# Side-chain substitutions in a minibinder for Sphingomonas ribonuclease VapC

The target was ribonuclease VapC from Sphingomonas.

Target sequence: MIYCDTSLLVALLVEEAHSVVADLWMRERSAGAVFASAWVGTEIAGALALKHRLGQLDDVAHAQATRAAVVLLNSLSSIPIETRHFVDAQRLVSSPPKGLRSGDALHLAIVVDHALGLATFDKQLANAARHNGVGVVDLLLA

Starting binder sequence: MTLEEQAELQFSIHEKATAYVEWFRENFDLSNPDEDISLSEKASYRSGKLEALAIRFAYEELMKEIAQ

Co-folded model of the target and the binder:
Amino acid sequence: MIYCDTSLLVALLVEEAHSVVADLWMRERSAGAVFASAWVGTEIAGALALKHRLGQLDDVAHAQATRAAVVLLNSLSSIPIETRHFVDAQRLVSSPPKGLRSGDALHLAIVVDHALGLATFDKQLANAARHNGVGVVDLLLA
Amino acid sequence: MTLEEQAELQFSIHEKATAYVEWFRENFDLSNPDEDISLSEKASYRSGKLEALAIRFAYEELMKEIAQ
């Protein structure tokens, strides 16, 4: 039972350095064993908008990736976000290790609350997850 | 629908789901597209992979329901 953050899912949606790793990892996942949240959906939309603004996606590519994001998220199990997740995120972002961003603290709060593993390409989030006893998928072993 | 007809339908669905899941495992790990293609063609390539993944997950859920 593994939660995927935005960094992993964006690598599936647009061609990036980690896309091959993300593709291979997701190929080996069973249906119902991969989780995300509505927060991931918001962050994906922001990431695609930024890529579009920087010219990394033209208008057609942006629309295609946006539709693909809906397909991808609907194929995953979604965890509802509760007020307690925001409260826990405040604690996590205020605690060691340093460098955890507030948006990533929300991912971590959900993961801790649901006793999930974490798949991420974000080194700061992975480090904070390990510090909090979360099993982190070794995506970057290559 | 008779019990026999229902069983034949479930067997047929399971066979198609199994065939798709096997096809997916052999073909999902595809080469990257040519670097010379447009941004929209690259996005379409990624979208096709995600649609194949979504269909595979749907068939796996259906196989679980049939297998009891």
């Amino acid at each position: 039972m593994i939660y995927c953050d935005t960094s992993l899912l964006v690598a599936l949606l647009v061609e990036e350095a980690h896309s091959v790793v993300a593709d291979l990892w997701m190929r080996e996942r069973s249906a119902g064993a991969v989780f995300a949240s509505a927060w991931v959906g918001t962050e994906i939309a922001g990431a695609l908008a930024l890529k579009h603004r920087l010219g990394q996606l033209d208008d057609v590519a942006h629309a295609q990736a946006t539709r693909a994001a809906v397909v991808l998220l609907n194929s995953l199990s979604s965890i509802p976000i509760e007020t307690r997740h925001f409260v826990d995120a405040q604690r996590l972002v205020s605690s060691p290790p340093k460098g955890l961003r507030s948006g990533d603290a929300l991912h971590l709060a959900i993961v801790v609350d649901h006793a999930l593993g974490l798949a991420t390409f974000d080194k700061q989030l992975a480090n904070a997850a390990r510090h909090n006893g979360v099993g982190v998928v070794d995506l970057l072993l290559a | 629908m008779t019990l026999e007809e229902q069983a034949e339908l479930q067997f047929s669905i399971h066979e198609k789901a199994t065939a798709y899941v096997e096809w997916f495992r052999e073909n999902f790990d595809l080469s990257n597209p040519d670097e010379d293609i447009s941004l929209s063609e690259k996005a379409s390539y990624r979208s096709g992979k995600l649609e194949a993944l979504a269909i595979r997950f749907a068939y796996e859920e259906l196989m679980k329901e049939i297998a009891q």

All structures and binding effects described here were inferred by computation, and none was observed experimentally.

## 1. Lys49Gly/Arg56His

In the first step, the predicted affinity of the Lys49Gly/Arg56His variant fell far below that of the parent sequence. Both positions lay in the binder's second helix, where Lys49 had formed a salt bridge with target Asp23 and Arg56 had hydrogen-bonded to the backbone of target Arg27 and Arg29. Glycine cannot form a salt bridge, and histidine lacks the reach of arginine. The variant could not be placed reliably on the target, and the effects of the two substitutions could not be separated. Both were discarded.

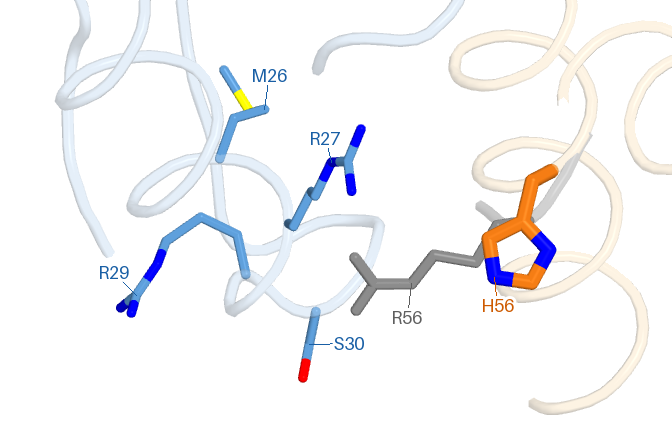
Arg56His with target Met26, Arg27, Arg29 and Ser30, showing the old side chain in gray, the new one in orange and target residues in blue. In every panel, a dashed line is a polar contact in that particular model; the discussion ignores those that don't recur across predictions.

## 2. Phe28Leu

With Phe28Leu, the modelled interface bound worse. Phe28, in the loop between the binder's helices, had rested against target Asp23 and Arg27, whereas leucine made no persistent contact. Binder Phe24 also lost target Arg27, and binder Phe57 lost target Met26. The smaller side chain may therefore have disturbed the fit beyond its own position. Phe28 was retained.

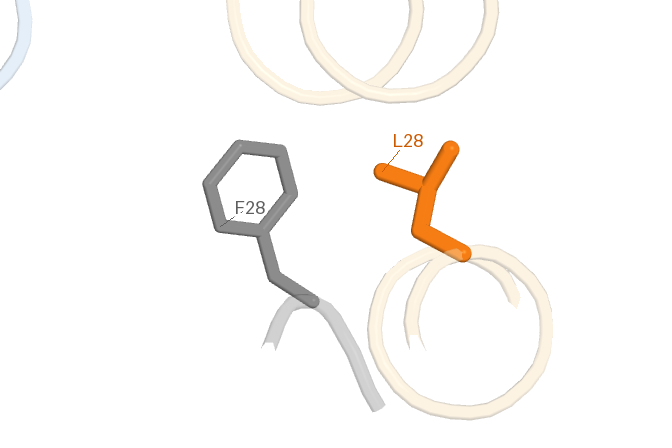
Phe28Leu, with the old binder laid onto the new pose and no target residue near enough to draw.

## 3. His14Phe

On introducing His14Phe, binding was expected to decrease sharply relative to the parent sequence. Neither histidine nor phenylalanine at this position in the first helix touched the target consistently. Elsewhere, binder Phe24 lost target Arg27, and binder Phe28 lost both Asp23 and Arg27. An indirect effect on the binder's shape was possible, but the contacts did not account for so large a decline. His14 was retained.

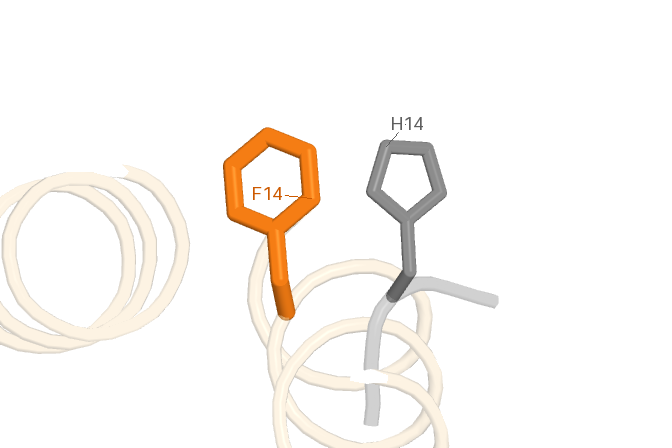
His14Phe, with the old binder laid onto the new pose and no target residue near enough to draw.

## 4. Ala43Ile

The sequence containing Ala43Ile was predicted to bind the target much more loosely. Ala43, in the second helix, had fitted against target Ala61 and Gln64, and with isoleucine no dependable binding arrangement emerged. The likely explanation was steric: a methyl group allows two helices to approach closely, whereas a bulky, branched side chain can hold them apart. The substitution was dropped.

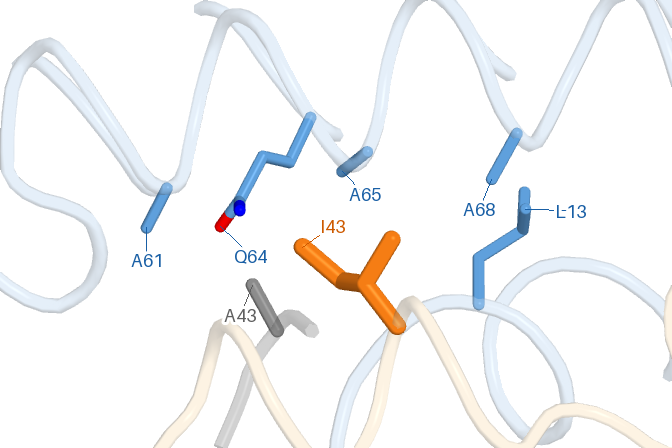
Ala43Ile, laid onto the earlier design's pose, with target Leu13, Ala61, Gln64, Ala65 and Ala68.

## 5. Leu39Gln/Leu50Val

The model suggested that Leu39Gln/Leu50Val enhanced recognition of the target. Near the start of the second helix, Leu39 had leaned on the target loop residues Gln56, Leu57 and Asp58. Glutamine kept contact with Leu57 and Asp58 and added hydrogen bonds to the backbone of Gly55, Gln56 and Asp58, as suits an amide facing exposed peptide groups.

Midway along the same helix, Leu50 had contacted target Leu12, Leu13 and Leu72. The shorter valine met Ala68, Val71 and Leu72 instead, still in nonpolar surroundings. Binder Leu30 also gained contact with target Arg27. Either substitution could have produced the improvement, and both were carried forward as the new parent sequence.

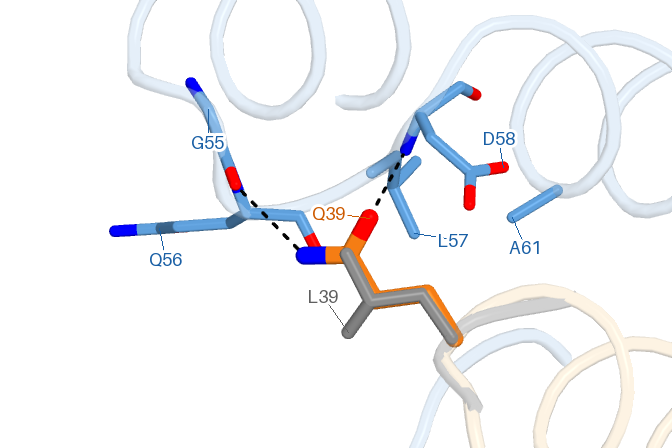
Leu39Gln with target Gly55, Gln56, Leu57, Asp58 and Ala61.

## 6. Arg25Glu

Arg25Glu strengthened predicted binding to the target. Position 25, in the first helix, had no lasting target contact before or after the charge reversal. Binder Leu30 gained contact with target Glu15, while Phe24 and Phe28 lost their contacts with the target's Asp23 and Arg27 region. Altered electrostatics or a repositioned loop may have contributed, but the contacts offered no clear explanation. The same aromatic contacts had disappeared in step 3, so their loss alone was unlikely to explain that decline. Glu25 entered the parent sequence.

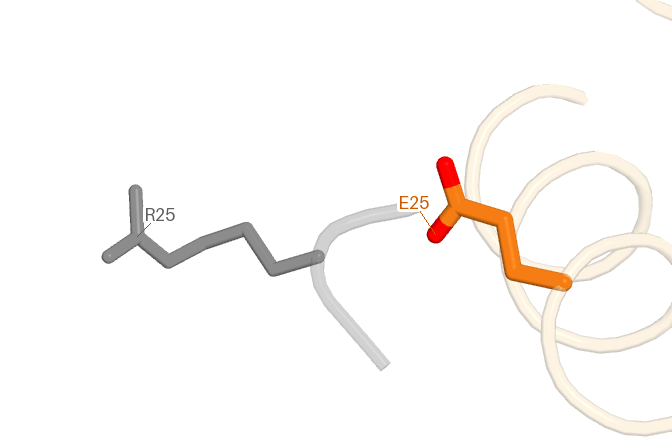
Arg25Glu, with the old binder laid onto the new pose and no target residue near enough to draw.

## 7. Ile55Gly

The computed affinity of the Ile55Gly variant rose above that of the parent sequence. Neither residue at this position in the second helix engaged the target steadily, but nearby binder Phe57 gained contacts with target Met26 and Leu76. Glycine usually destabilizes helices; here, removing the side chain may have let the helix settle so that the aromatic ring sat better. Gly55 was carried forward.

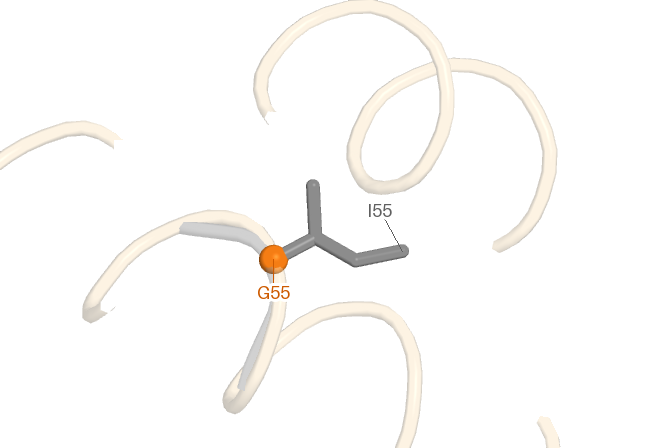
Ile55Gly, with no target residue near enough to draw.

## 8. Arg46Tyr

For the Arg46Tyr variant, the interface was predicted to bind about as well as before. In the parent sequence, Arg46 of the second helix hydrogen-bonded to the backbone of target Ala11 and Leu12, formed salt bridges with Glu15 and Asp23, and lay along Leu13, Val14 and Glu15. Tyrosine kept the last three contacts and reached Ser19, but lost the hydrogen bonds and salt bridges. Binder Lys42 formed a new salt bridge with target Glu15, which may have compensated. With no gain, Arg46 was retained.

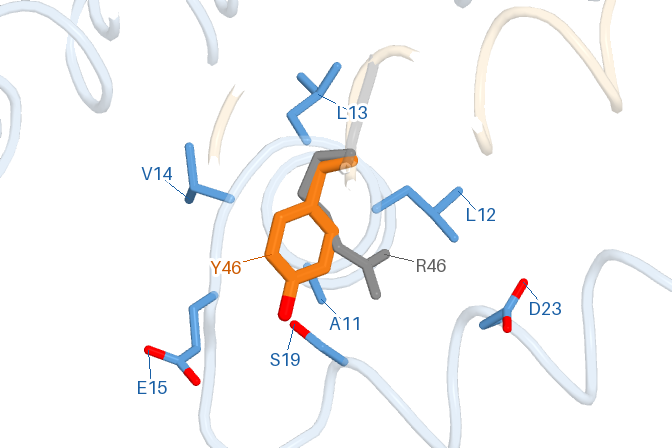
Arg46Tyr with target Ala11, Leu12, Leu13, Val14, Glu15, Ser19 and Asp23.

## 9. Arg46Leu

With Arg46Leu, binding was expected to stay roughly level with the parent sequence. Leucine preserved only the contacts with target Leu13 and Val14, and binder Lys42 again paired with target Glu15. Arginine, tyrosine and leucine all covered those two nonpolar residues, suggesting that this coverage mattered more than a charge at position 46. The parent sequence was unchanged.

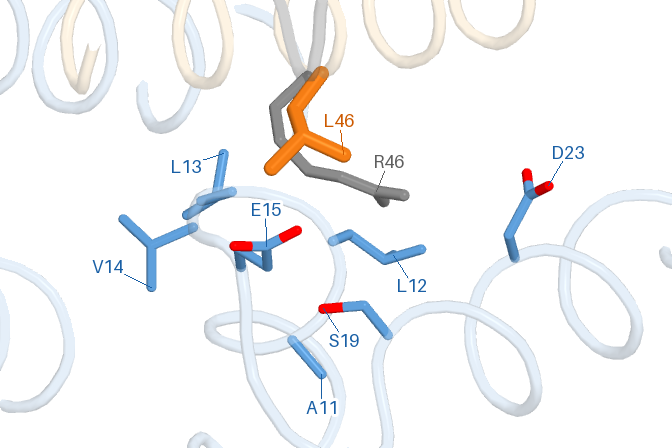
Arg46Leu with target Ala11, Leu12, Leu13, Val14, Glu15, Ser19 and Asp23.

## 10. Lys49Arg

The sequence containing Lys49Arg bound with essentially unchanged tightness in the model. Like lysine, arginine lay against target Asp23 and formed a salt bridge with it. Either long, positively charged side chain apparently satisfied this acidic site, and Lys49 was kept.

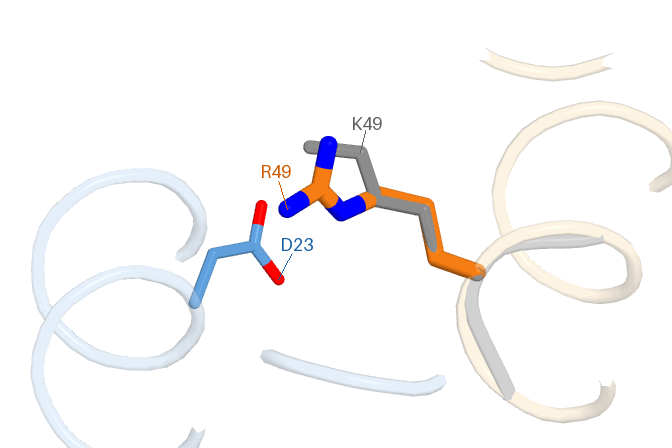
Lys49Arg with target Asp23.

## 11. Arg56Gln

The model indicated that Arg56Gln severely hindered recognition of the target. In the parent sequence, Arg56 hydrogen-bonded to the backbone of target Met26, Arg27 and Arg29, where a helix gives way to a loop. Helix ends of this kind expose carbonyl oxygens, which suit the positive charge and multiple donors of arginine. The shorter, neutral glutamine held no stable contact.

The binder also shifted on the target, and its distant Gln39 lost contact with target Leu57 and its hydrogen bonds to Gly55 and Asp58. This suggested that Arg56 positioned the whole helix, and it was retained.

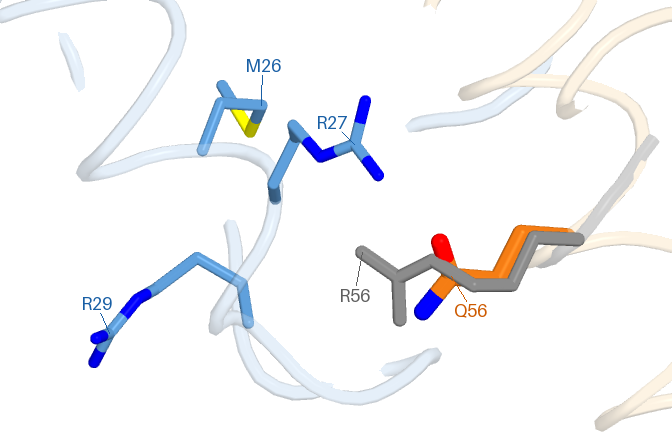
Arg56Gln with target Met26, Arg27 and Arg29.

## 12. Gln39Pro/Glu51Leu

Gln39Pro/Glu51Leu left predicted binding about the same. Proline, which is often tolerated near the start of a helix, gave up the glutamine's hydrogen bonds and only grazed target Gln56, Asp58 and Ala61. At position 51, in the second helix, both glutamate and leucine made marginal contact with target Val71. Unless the two substitutions offset each other, the Gln39 hydrogen bonds were dispensable, which cautioned against crediting them with the gain in step 5. Neither substitution was adopted.

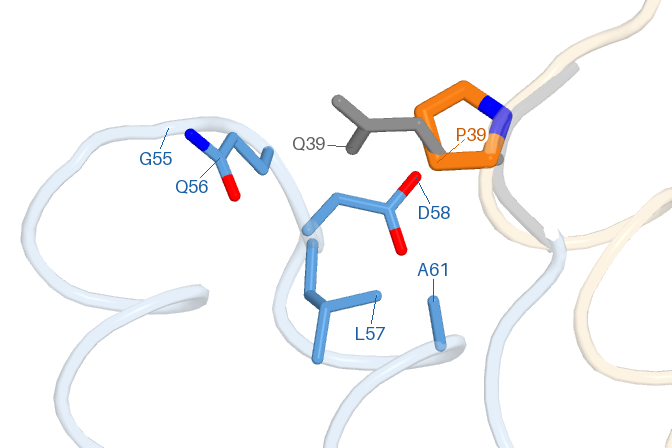
Gln39Pro with target Gly55, Gln56, Leu57, Asp58 and Ala61.

## 13. Phe57Gln

The affinity of the Phe57Gln variant was predicted to sink below that of the parent sequence. Phe57, in the second helix, had occupied a site formed by target Met26, Arg29, Ser30, Ala31, Ser75 and Leu76. Glutamine touched only Ala31, and binder Glu60 and Lys64 lost their hydrogen bonds to that residue's backbone. The broad, nonpolar ring probably both filled the site and held the end of the helix against the target loop. Phe57 was retained.

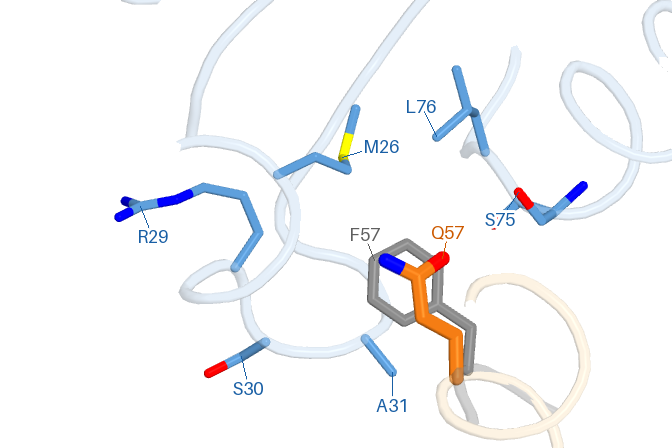
Phe57Gln with target Met26, Arg29, Ser30, Ala31, Ser75 and Leu76.

## 14. Glu51Asp/Arg56Asp

For the Glu51Asp/Arg56Asp variant, the interface was computed to bind far worse. No credible placement on the target was obtained. Glu51 had only brushed target Val71, whereas Arg56 had bonded to the backbone of target Met26, Arg27 and Arg29. Aspartate is short and negatively charged, and ill suited to backbone carbonyls. Step 11 made the loss of arginine the likelier cause, although a contribution from Glu51Asp could not be excluded. Both were discarded.

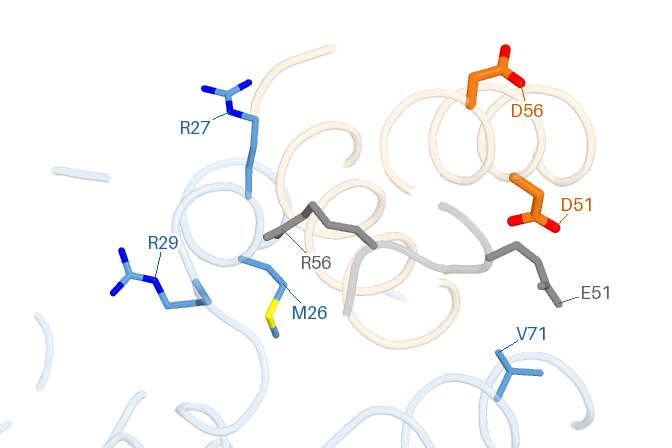
Glu51Asp/Arg56Asp, laid onto the earlier design's pose, with target Met26, Arg27, Arg29 and Val71.

## 15. Leu53Ile

After the Leu53Ile substitution, binding was expected to remain close to that of the parent sequence. Both isomers contacted target Met26 from the second helix, and binder Tyr45 gained a contact with target Glu15. The flexible methionine seemed to accept either nonpolar shape. Leu53 was kept.

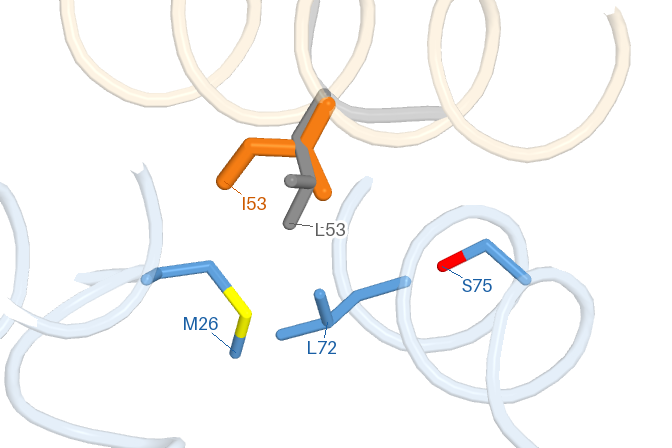
Leu53Ile with target Met26, Leu72 and Ser75.

## 16. Arg46Tyr/Val50Tyr

The sequence containing Arg46Tyr/Val50Tyr was predicted to bind much more loosely. Tyr46 made the same contacts as in step 8, again accompanied by a salt bridge from binder Lys42 to target Glu15. Tyr50 touched target Ala68 and Val71 but lost the valine's contact with Leu72, and a new hydrogen bond from binder Ser44 to target Gln64 did not make up the deficit.

Because Arg46Tyr alone had been about neutral, the decline pointed to Val50Tyr, by itself or together with the other ring. Tyrosine was probably too large or too polar for a site that had accepted leucine and valine. Neither substitution was adopted.

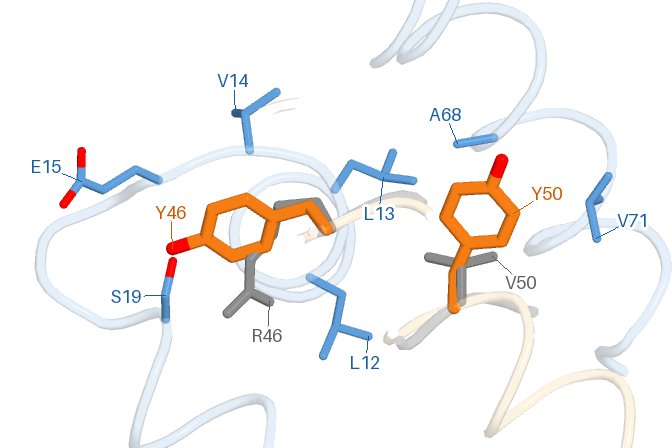
Arg46Tyr/Val50Tyr with target Leu12, Leu13, Val14, Glu15, Ser19, Ala68 and Val71.

## Final design and target preferences

The best design was the one reached in step 7, carrying Arg25Glu/Leu39Gln/Leu50Val/Ile55Gly. It was predicted to bind far better than the starting binder, with a confidently modelled interface.

Final binder sequence: MTLEEQAELQFSIHEKATAYVEWFEENFDLSNPDEDISQSEKASYRSGKVEALAGRFAYEELMKEIAQ

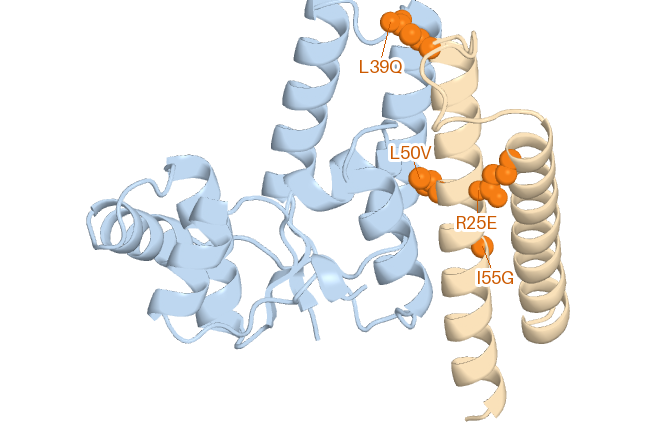
The final complex, with the target in pale blue, the binder in pale orange and side chains that differ from the start as orange spheres.

The predictions favored an interface carried by the binder's second helix. The clearest requirements were arginine at position 56, bonding to the backbone of target Met26, Arg27 and Arg29, and a large nonpolar ring at 57, seated among target Met26, Ala31 and Leu76. Binder Glu60 and Lys64 added backbone hydrogen bonds to target Ala31. Small side chains suited the center of the helix: alanine at 43 against target Ala61 and Gln64, and a compact aliphatic residue at 50 against target Ala68, Val71 and Leu72.

Other positions allowed more choice. Lysine or arginine served at 49 opposite target Asp23, leucine or isoleucine at 53 against target Met26, and arginine, tyrosine or leucine at 46 over target Leu13 and Val14. Glutamine at 39 suited the target loop around Gln56, although its hydrogen bonds did not appear essential. Without touching the target, Glu25 and Gly55 were each favored.

The predictions argued against replacing Arg56 with a shorter or acidic residue, exchanging Phe57 for a polar one, or adding bulk at 43 and probably at 50. They also disfavored His14Phe and Phe28Leu, so positions outside the main binding helix could not be assumed free to vary.